# A minibinder against a bacterial heme oxygenase

The binder, a 72-residue miniprotein, covered a helical surface of a bacterial biliverdin-producing heme oxygenase. There, glycines and nonpolar side chains lay among charged groups, many of them basic.

Target sequence: MQGSQPLVMDALRESTKELHADTEGHQFQKDLGSGRVRQDLYVKYLGQLFLMHKHLADLLPQAAAADPRIAAVLAPYHSDLSALVGDLGYFDATTDSVVPLTATTALLSTMDELAVRSPLSLLGLLYVLEGSTNGAKFMAKTLRKGLNLPEDRGAKYFDRYGDLQRERWTNFKATMNAQGFSQSEIDALVVEAKRMFQTFFEIGCELEALPSAVA

Starting binder: MSFDFFERFLEENGLDKEEFKSDFLRFKREYGGDDYDTFDRIFDDLLDRGKIDARFYFSLEYIIDDFLEFIR

Predicted complex (target, then binder):
Amino acid sequence: MQGSQPLVMDALRESTKELHADTEGHQFQKDLGSGRVRQDLYVKYLGQLFLMHKHLADLLPQAAAADPRIAAVLAPYHSDLSALVGDLGYFDATTDSVVPLTATTALLSTMDELAVRSPLSLLGLLYVLEGSTNGAKFMAKTLRKGLNLPEDRGAKYFDRYGDLQRERWTNFKATMNAQGFSQSEIDALVVEAKRMFQTFFEIGCELEALPSAVA
Amino acid sequence: MSFDFFERFLEENGLDKEEFKSDFLRFKREYGGDDYDTFDRIFDDLLDRGKIDARFYFSLEYIIDDFLEFIR
Repeated sequence: MQGSQPLVMDALRESTKELHADTEGHQFQKDLGSGRVRQDLYVKYLGQLFLMHKHLADLLPQAAAADPRIAAVLAPYHSDLSALVGDLGYFDATTDSVVPLTATTALLSTMDELAVRSPLSLLGLLYVLEGSTNGAKFMAKTLRKGLNLPEDRGAKYFDRYGDLQRERWTNFKATMNAQGFSQSEIDALVVEAKRMFQTFFEIGCELEALPSAVA
Repeated sequence: MSFDFFERFLEENGLDKEEFKSDFLRFKREYGGDDYDTFDRIFDDLLDRGKIDARFYFSLEYIIDDFLEFIR
């Protein structure tokens, strides 16, 4: 290997390009972005986001205690579920009633394994969740219009950082790049970032396969 | 690489590259702000006019980055 390696955020970006494009192009994600998503599928999607965010948030404090580089990347807002809880509540869905899809269950099991075997790799999953805040305010706008939602609940997750989003994403990139990850650590982060994108893709597939809720 | 987020964004939405560049420079001149503020305003305008849909995930940052490379 030549003397310097790419920054971890550049490696993550370059290595995930195709899965990102595939996930972005999935019909379910297009339905979200156009605001033409079925409401019942949207609520199930919010449920999957809640499960993934909650499980990761439950595991990260212990991982951070084991590795100060994880602690350096984490911020309190990475574990703030209040927007998702409020959004689900708008639809009269409780967090206790959320049923995981197959892809979600598999990811949660992987998170448990990573927390023991390779806690640093959890940051690859966080990378995708945090990166999803880029442009999400436009997703919030289209969902509010398409599903006739108020500003403060229903689609708040997609605008959860408000005016702080750019600062928070810039900080995440800077702190990740500052940790001096080895090549094998970068490779592990890339594997899990790819897994998160694939999970989003498979969630879309599962949701589209659900029978129509005919009245 | 042939995979370019800005070019893909234009193709998917039937947008013209030179017209987009012209709008970007005009918005930056008229409204001020940095490049990201200018993109927020353009995307908001395109969204309001029904020219684009919102996008999943990072795509916006990558679209902006690829465009900025294009005009340099």

All structures and changes in binding came from computation, not from measurement. Each trial made replacements in the template, the best design up to that point.

## D to N at position 53, Y to D at position 62

Binder D53 rested against target S34, while Y62 lay on target R13 and H20 and hydrogen-bonded to Y127. When these replacements were introduced, the predicted complex was weaker, and the template was kept. N53 added contact with G33. D62 formed a salt bridge with R13 and a hydrogen bond with H20, which perhaps did not repay the loss of the ring.

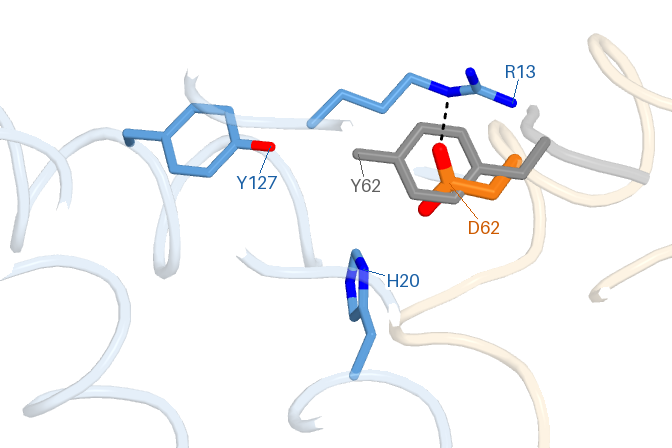
Y to D at position 62 near target R13, H20 and Y127, with the old side chain gray, the new one orange and target residues blue. These views use one predicted model apiece and draw its polar contacts as dashes; the discussion ignores those that don't recur across predictions.

## S to R at position 59, Y to F at position 62

Binder S59 hydrogen-bonded to target H20 and E24, and Y62 to target Y127. The pair was likely about neutral for binding and was not adopted. R59 made a salt bridge with E24. F62 lost the bond to Y127 but still covered R13 and H20, suggesting that the hydroxyl was dispensable, unless the arginine compensated.

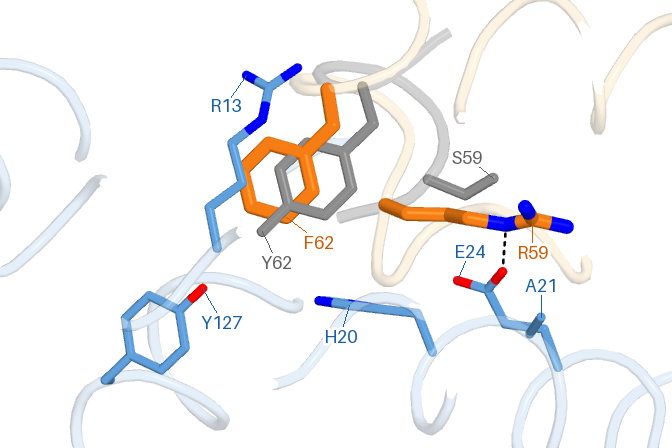
S to R at position 59 and Y to F at position 62, with target R13, H20, E24 and Y127.

## D to A at position 40, F to Y at position 58

Binder D40 paired with target K137, and F58 nestled among target H20, Y127, G131, W169 and F197. These replacements produced weaker predicted binding and were dropped. A40 gave up the salt bridge, and Y58 packed only against S132. The added hydroxyl may have fitted poorly in that largely aromatic site.

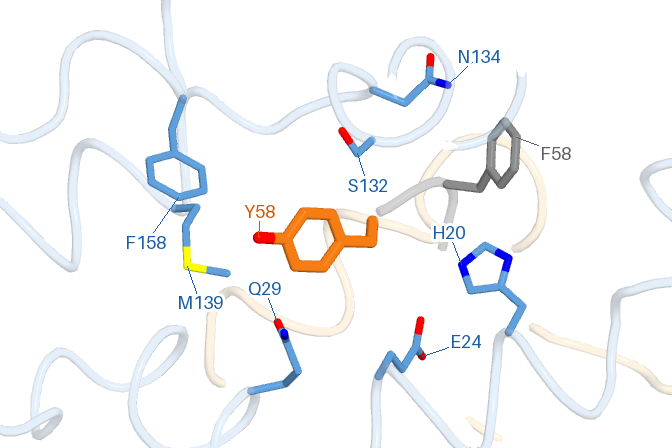
F to Y at position 58, with target H20, E24 and S132.

## F to L at position 56, E to F at position 61

Binder F56 touched target T23, E24, Q29, F197 and F200. Binder E61 hydrogen-bonded to target W169 and paired with K173. The variant lost much of its predicted affinity and was discarded. L56 made only a backbone hydrogen bond with E24, while F61 lay against N134, W169 and K173 without polar bonds. Lost packing and lost charge pairing could both have contributed.

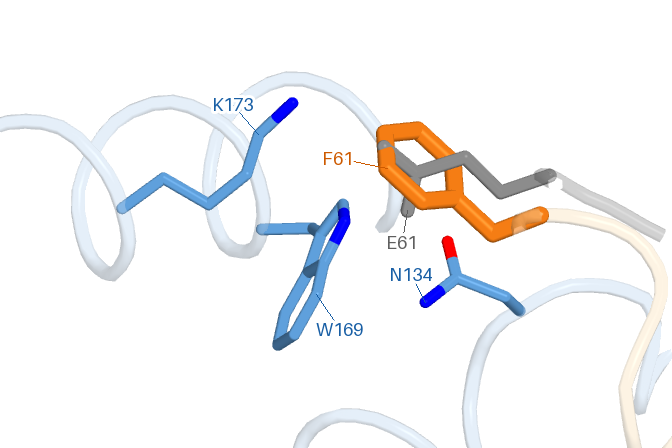
E to F at position 61, with target N134, W169 and K173.

## R to L at position 8, S to D at position 59

Binder R8 grazed target A21, and S59 bonded to target H20 and E24. With both replacements, the modelled complex was weaker, so the template stood. L8 remained peripheral. D59 hydrogen-bonded to H20 but brought its negative charge close to E24, a plausible source of repulsion.

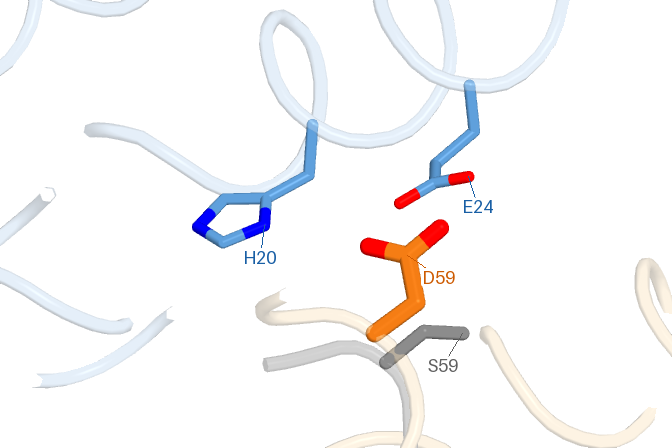
S to D at position 59, with target H20 and E24.

## A to L at position 54, R to K at position 55

Binder A54 sat against target G33, F138 and M139, with a backbone-to-backbone hydrogen bond to G33. Binder R55 leaned on target E24. The pair was likely very detrimental to binding and was rejected. L54 lost the G33 bond and packed on F138 and T142, while K55 made only glancing contacts. The bulkier leucine may have displaced the loop.

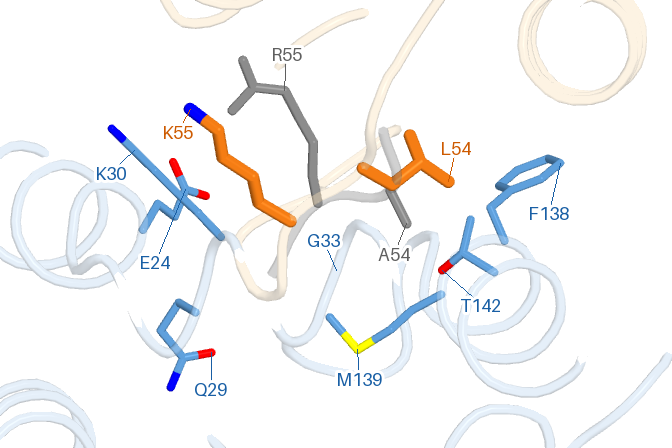
A to L at position 54 and R to K at position 55, with target E24, G33, F138 and T142.

## A to Y at position 54, D to M at position 66

Binder A54 held the backbone bond to target G33, whereas D66 only brushed target R13. The result was weaker predicted binding, and neither replacement was kept. M66 hardly reached K17. Y54 bonded to the backbone of G135 but left G33, and binder F58 slipped off target Y127 and G131, again consistent with a displaced loop.

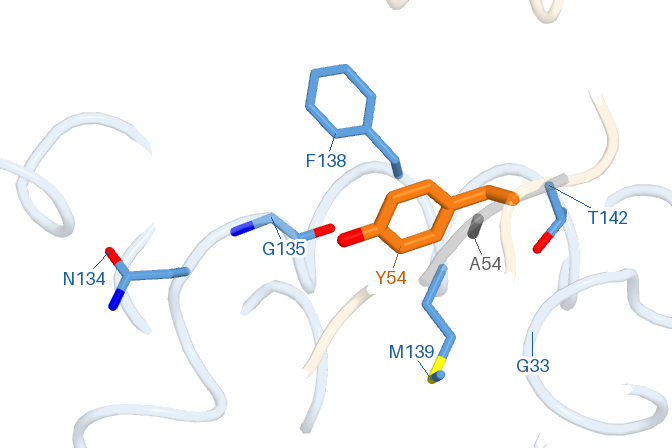
A to Y at position 54, with target G33, G135, F138 and M139.

## D to N at position 53, Y to M at position 57

Binder D53 touched target S34, and Y57 touched only target S132. This variant gained predicted affinity and became the template. N53 hydrogen-bonded to the backbone of K30. M57 packed among S132, G135, A136, M139 and F158 and made a backbone bond with G135, so the flexible side chain probably fitted where the rigid ring had not. N53 had earlier appeared in a weaker variant, but neither replacement was tested alone.

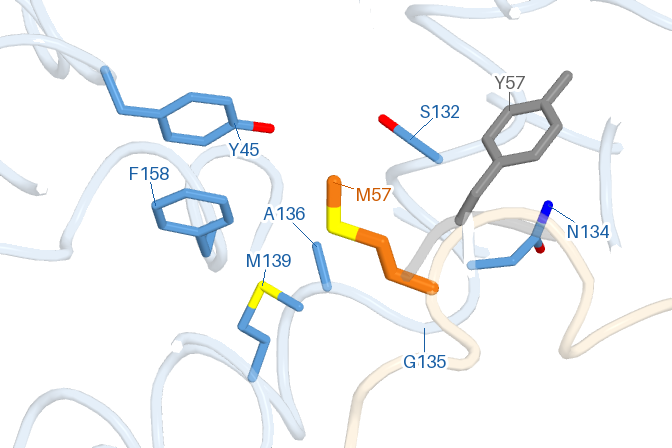
Y to M at position 57, with target S132, G135, A136, M139 and F158.

## A to Q at position 54, S to T at position 59

In the new template, binder A54 still bonded to target G33, and S59 to target E24. When these replacements were introduced, the predicted complex was far weaker, and both were dropped. T59 preserved the E24 bonds. Q54 exchanged G33 for the backbone of G135, and binder N53 lost target K30, suggesting that a longer side chain had unseated the loop.

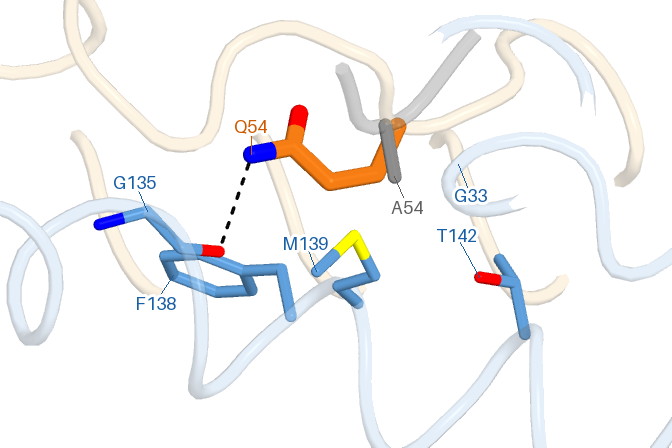
A to Q at position 54, with target G33, G135, F138 and M139.

## F to D at position 58, Y to V at position 62

Binder F58 now packed against target E24, V128, S132, F197 and F200, while Y62 contacted target R13, H20 and Y127. The pair was likely highly detrimental to binding and was set aside. D58 touched only H20, and V62 only R13. Removing both rings, and placing a charge near a nonpolar site, probably cost much of the packing.

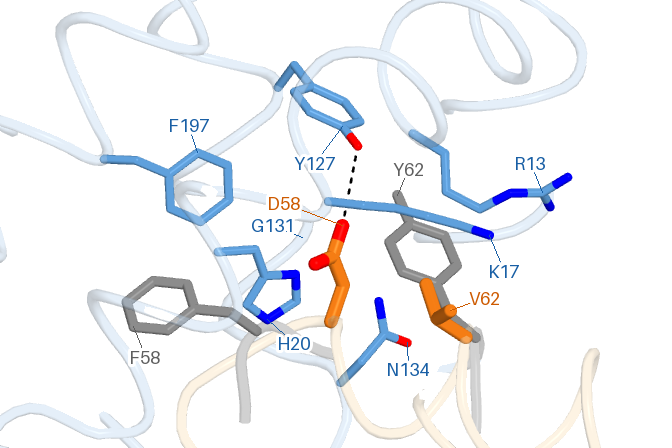
F to D at position 58 and Y to V at position 62, with target R13, H20, Y127 and F197.

## F to M at position 5, N to T at position 53

Binder F5 lay on target K17 and H20, and N53 bonded to the backbone of target K30. The replacements yielded weaker predicted binding, leaving the template unchanged. M5 scarcely met K17. T53 touched only S34, and binder M57 lost its bond to target G135. Threonine may have been too short to reach K30.

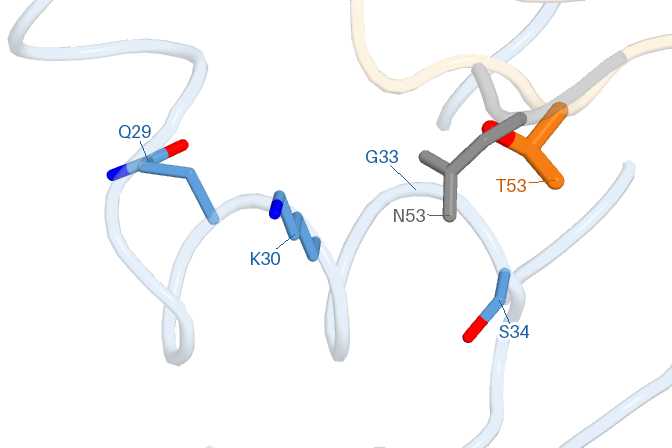
N to T at position 53, with target K30, G33 and S34.

## D to W at position 34, N to S at position 53

Binder D34 formed a salt bridge with target R166, while N53 engaged target K30 and G33. The variant was predicted to lose a great deal of affinity and was not retained. It could not be placed reliably on the target, so its contacts offered no explanation.

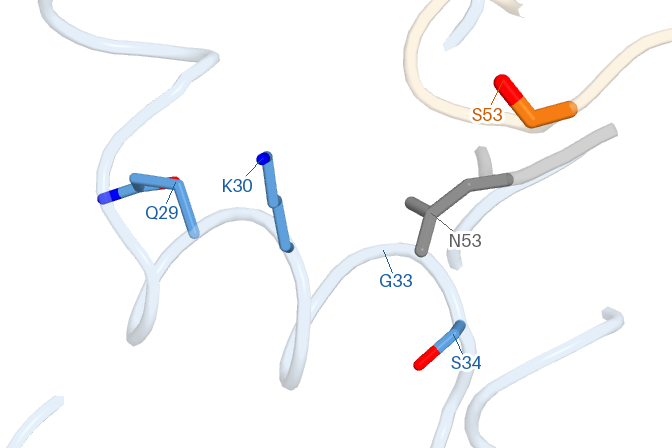
N to S at position 53, with target K30, G33 and S34.

## F to E at position 5, A to Y at position 54

Binder F5 covered target K17 and H20, and A54 fitted against target G33, F138 and M139. With these replacements, the modelled complex was much weaker, and the template stayed. E5 found no stable partner. Y54 touched G33 and M139 without the backbone bond, and binder N53 lost target K30, as might follow from crowding at position 54.

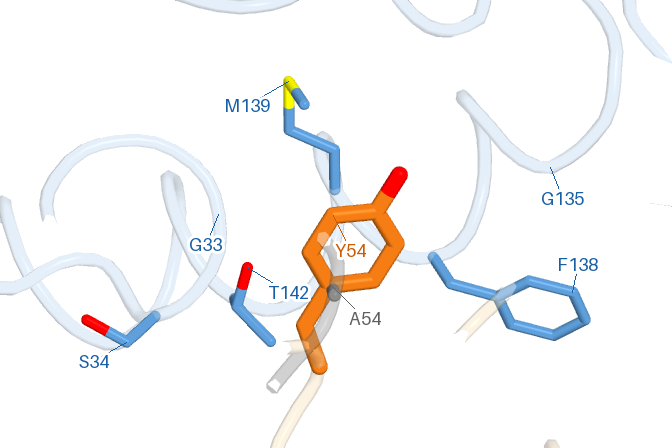
A to Y at position 54, with target G33, F138 and M139.

## D to N at position 44, R to N at position 55

Binder D44 paired with target K141, and R55 lay against target Q29 and K30. The pair was likely beneficial for binding and entered the template. N44 hydrogen-bonded to K141 and packed on F138. N55 bonded to the backbone of E24 and stayed against K30, where removing a positive charge beside the lysine may have helped.

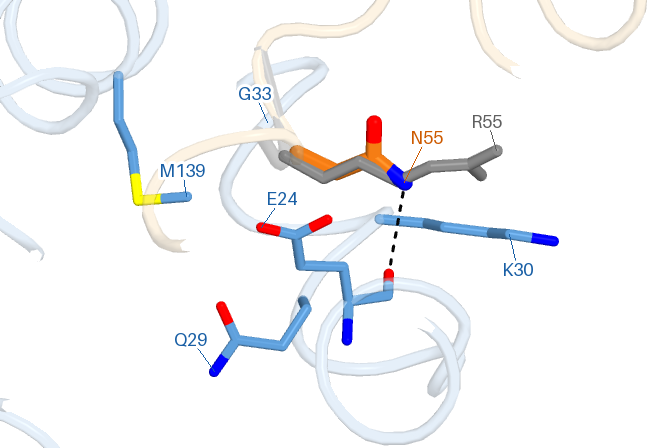
R to N at position 55, with target E24, Q29 and K30.

## Y to D at position 36, N to S at position 44

Binder Y36 packed on target R166, while N44 contacted target F138 and K141. These replacements produced weaker predicted binding and were not carried forward. D36 gained a salt bridge with R166, but S44 barely reached its partners, and binder N53 and N55 lost their hydrogen bonds to the target backbone. Those losses may have outweighed the new charge pair.

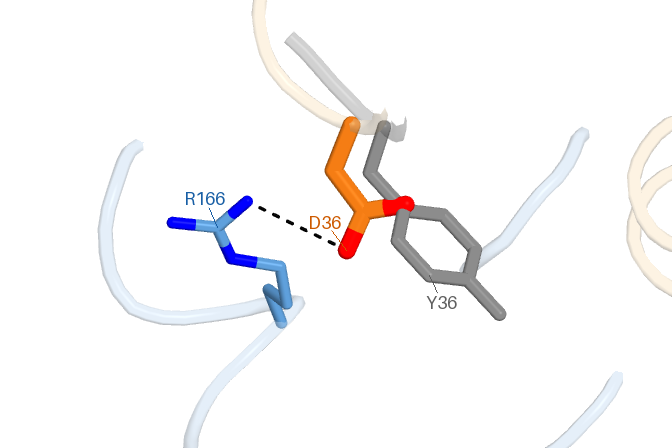
Y to D at position 36, with target R166.

## F to A at position 5, N to D at position 44

Binder F5 rested on target K17, and N44 hydrogen-bonded to target K141. The variant roughly kept its predicted affinity, and the template was retained. A5 only grazed K17, while D44 restored the salt bridge with K141. Barring compensation, neither F5 nor N44 was essential, which hinted that N55 accounted for the earlier gain.

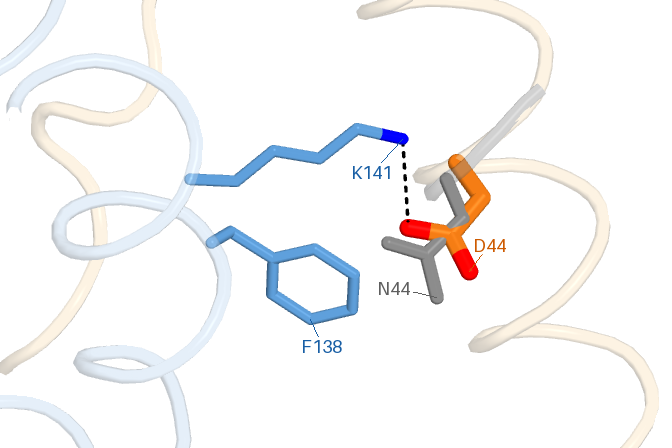
N to D at position 44, with target F138 and K141.

## What the target asked of a binder

The best design carried N44, N53, N55 and M57. It was predicted to bind more tightly than the starting binder, with a confidently modelled interface.

Final binder: MSFDFFERFLEENGLDKEEFKSDFLRFKREYGGDDYDTFDRIFNDLLDRGKINANFMFSLEYIIDDFLEFIR

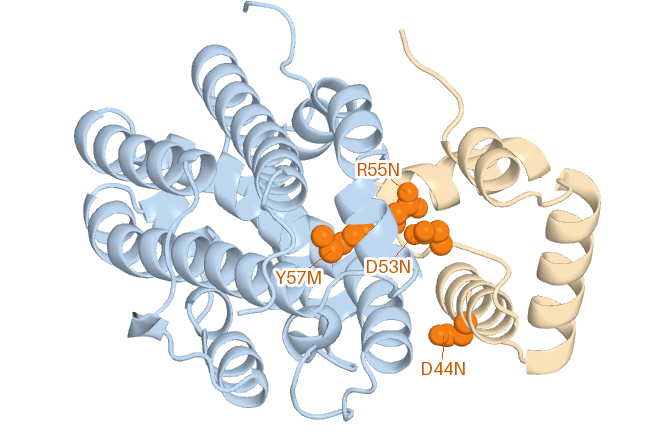
The final complex, with the target pale blue, the binder pale orange and side chains that differ from the start as orange spheres.

The predictions favored a closely fitted binder loop from position 53 to 58, although paired replacements left individual contributions uncertain. They favored alanine at 54 against target G33, flexible methionine at 57 beside target M139 and F158, and phenylalanine at 58 against target F197 and F200. Asparagines at 53 and 55 supplied hydrogen bonds to the target backbone.

Around this loop, the favored designs kept phenylalanine at 56, an aromatic ring at 62 over target R13 and H20, and serine at 59 beside target E24, where arginine also seemed tolerated. Acidic binder residues at 34, 37, 40, 48, 61 and 65 met target R166, K137, K141, K173 and R13, while position 44 appeared to accept an acid or an amide. The predictions argued against anything larger than alanine at 54, a polar group at 58, a negative charge at 59, and trading the rings at 36 or 62 for salt bridges.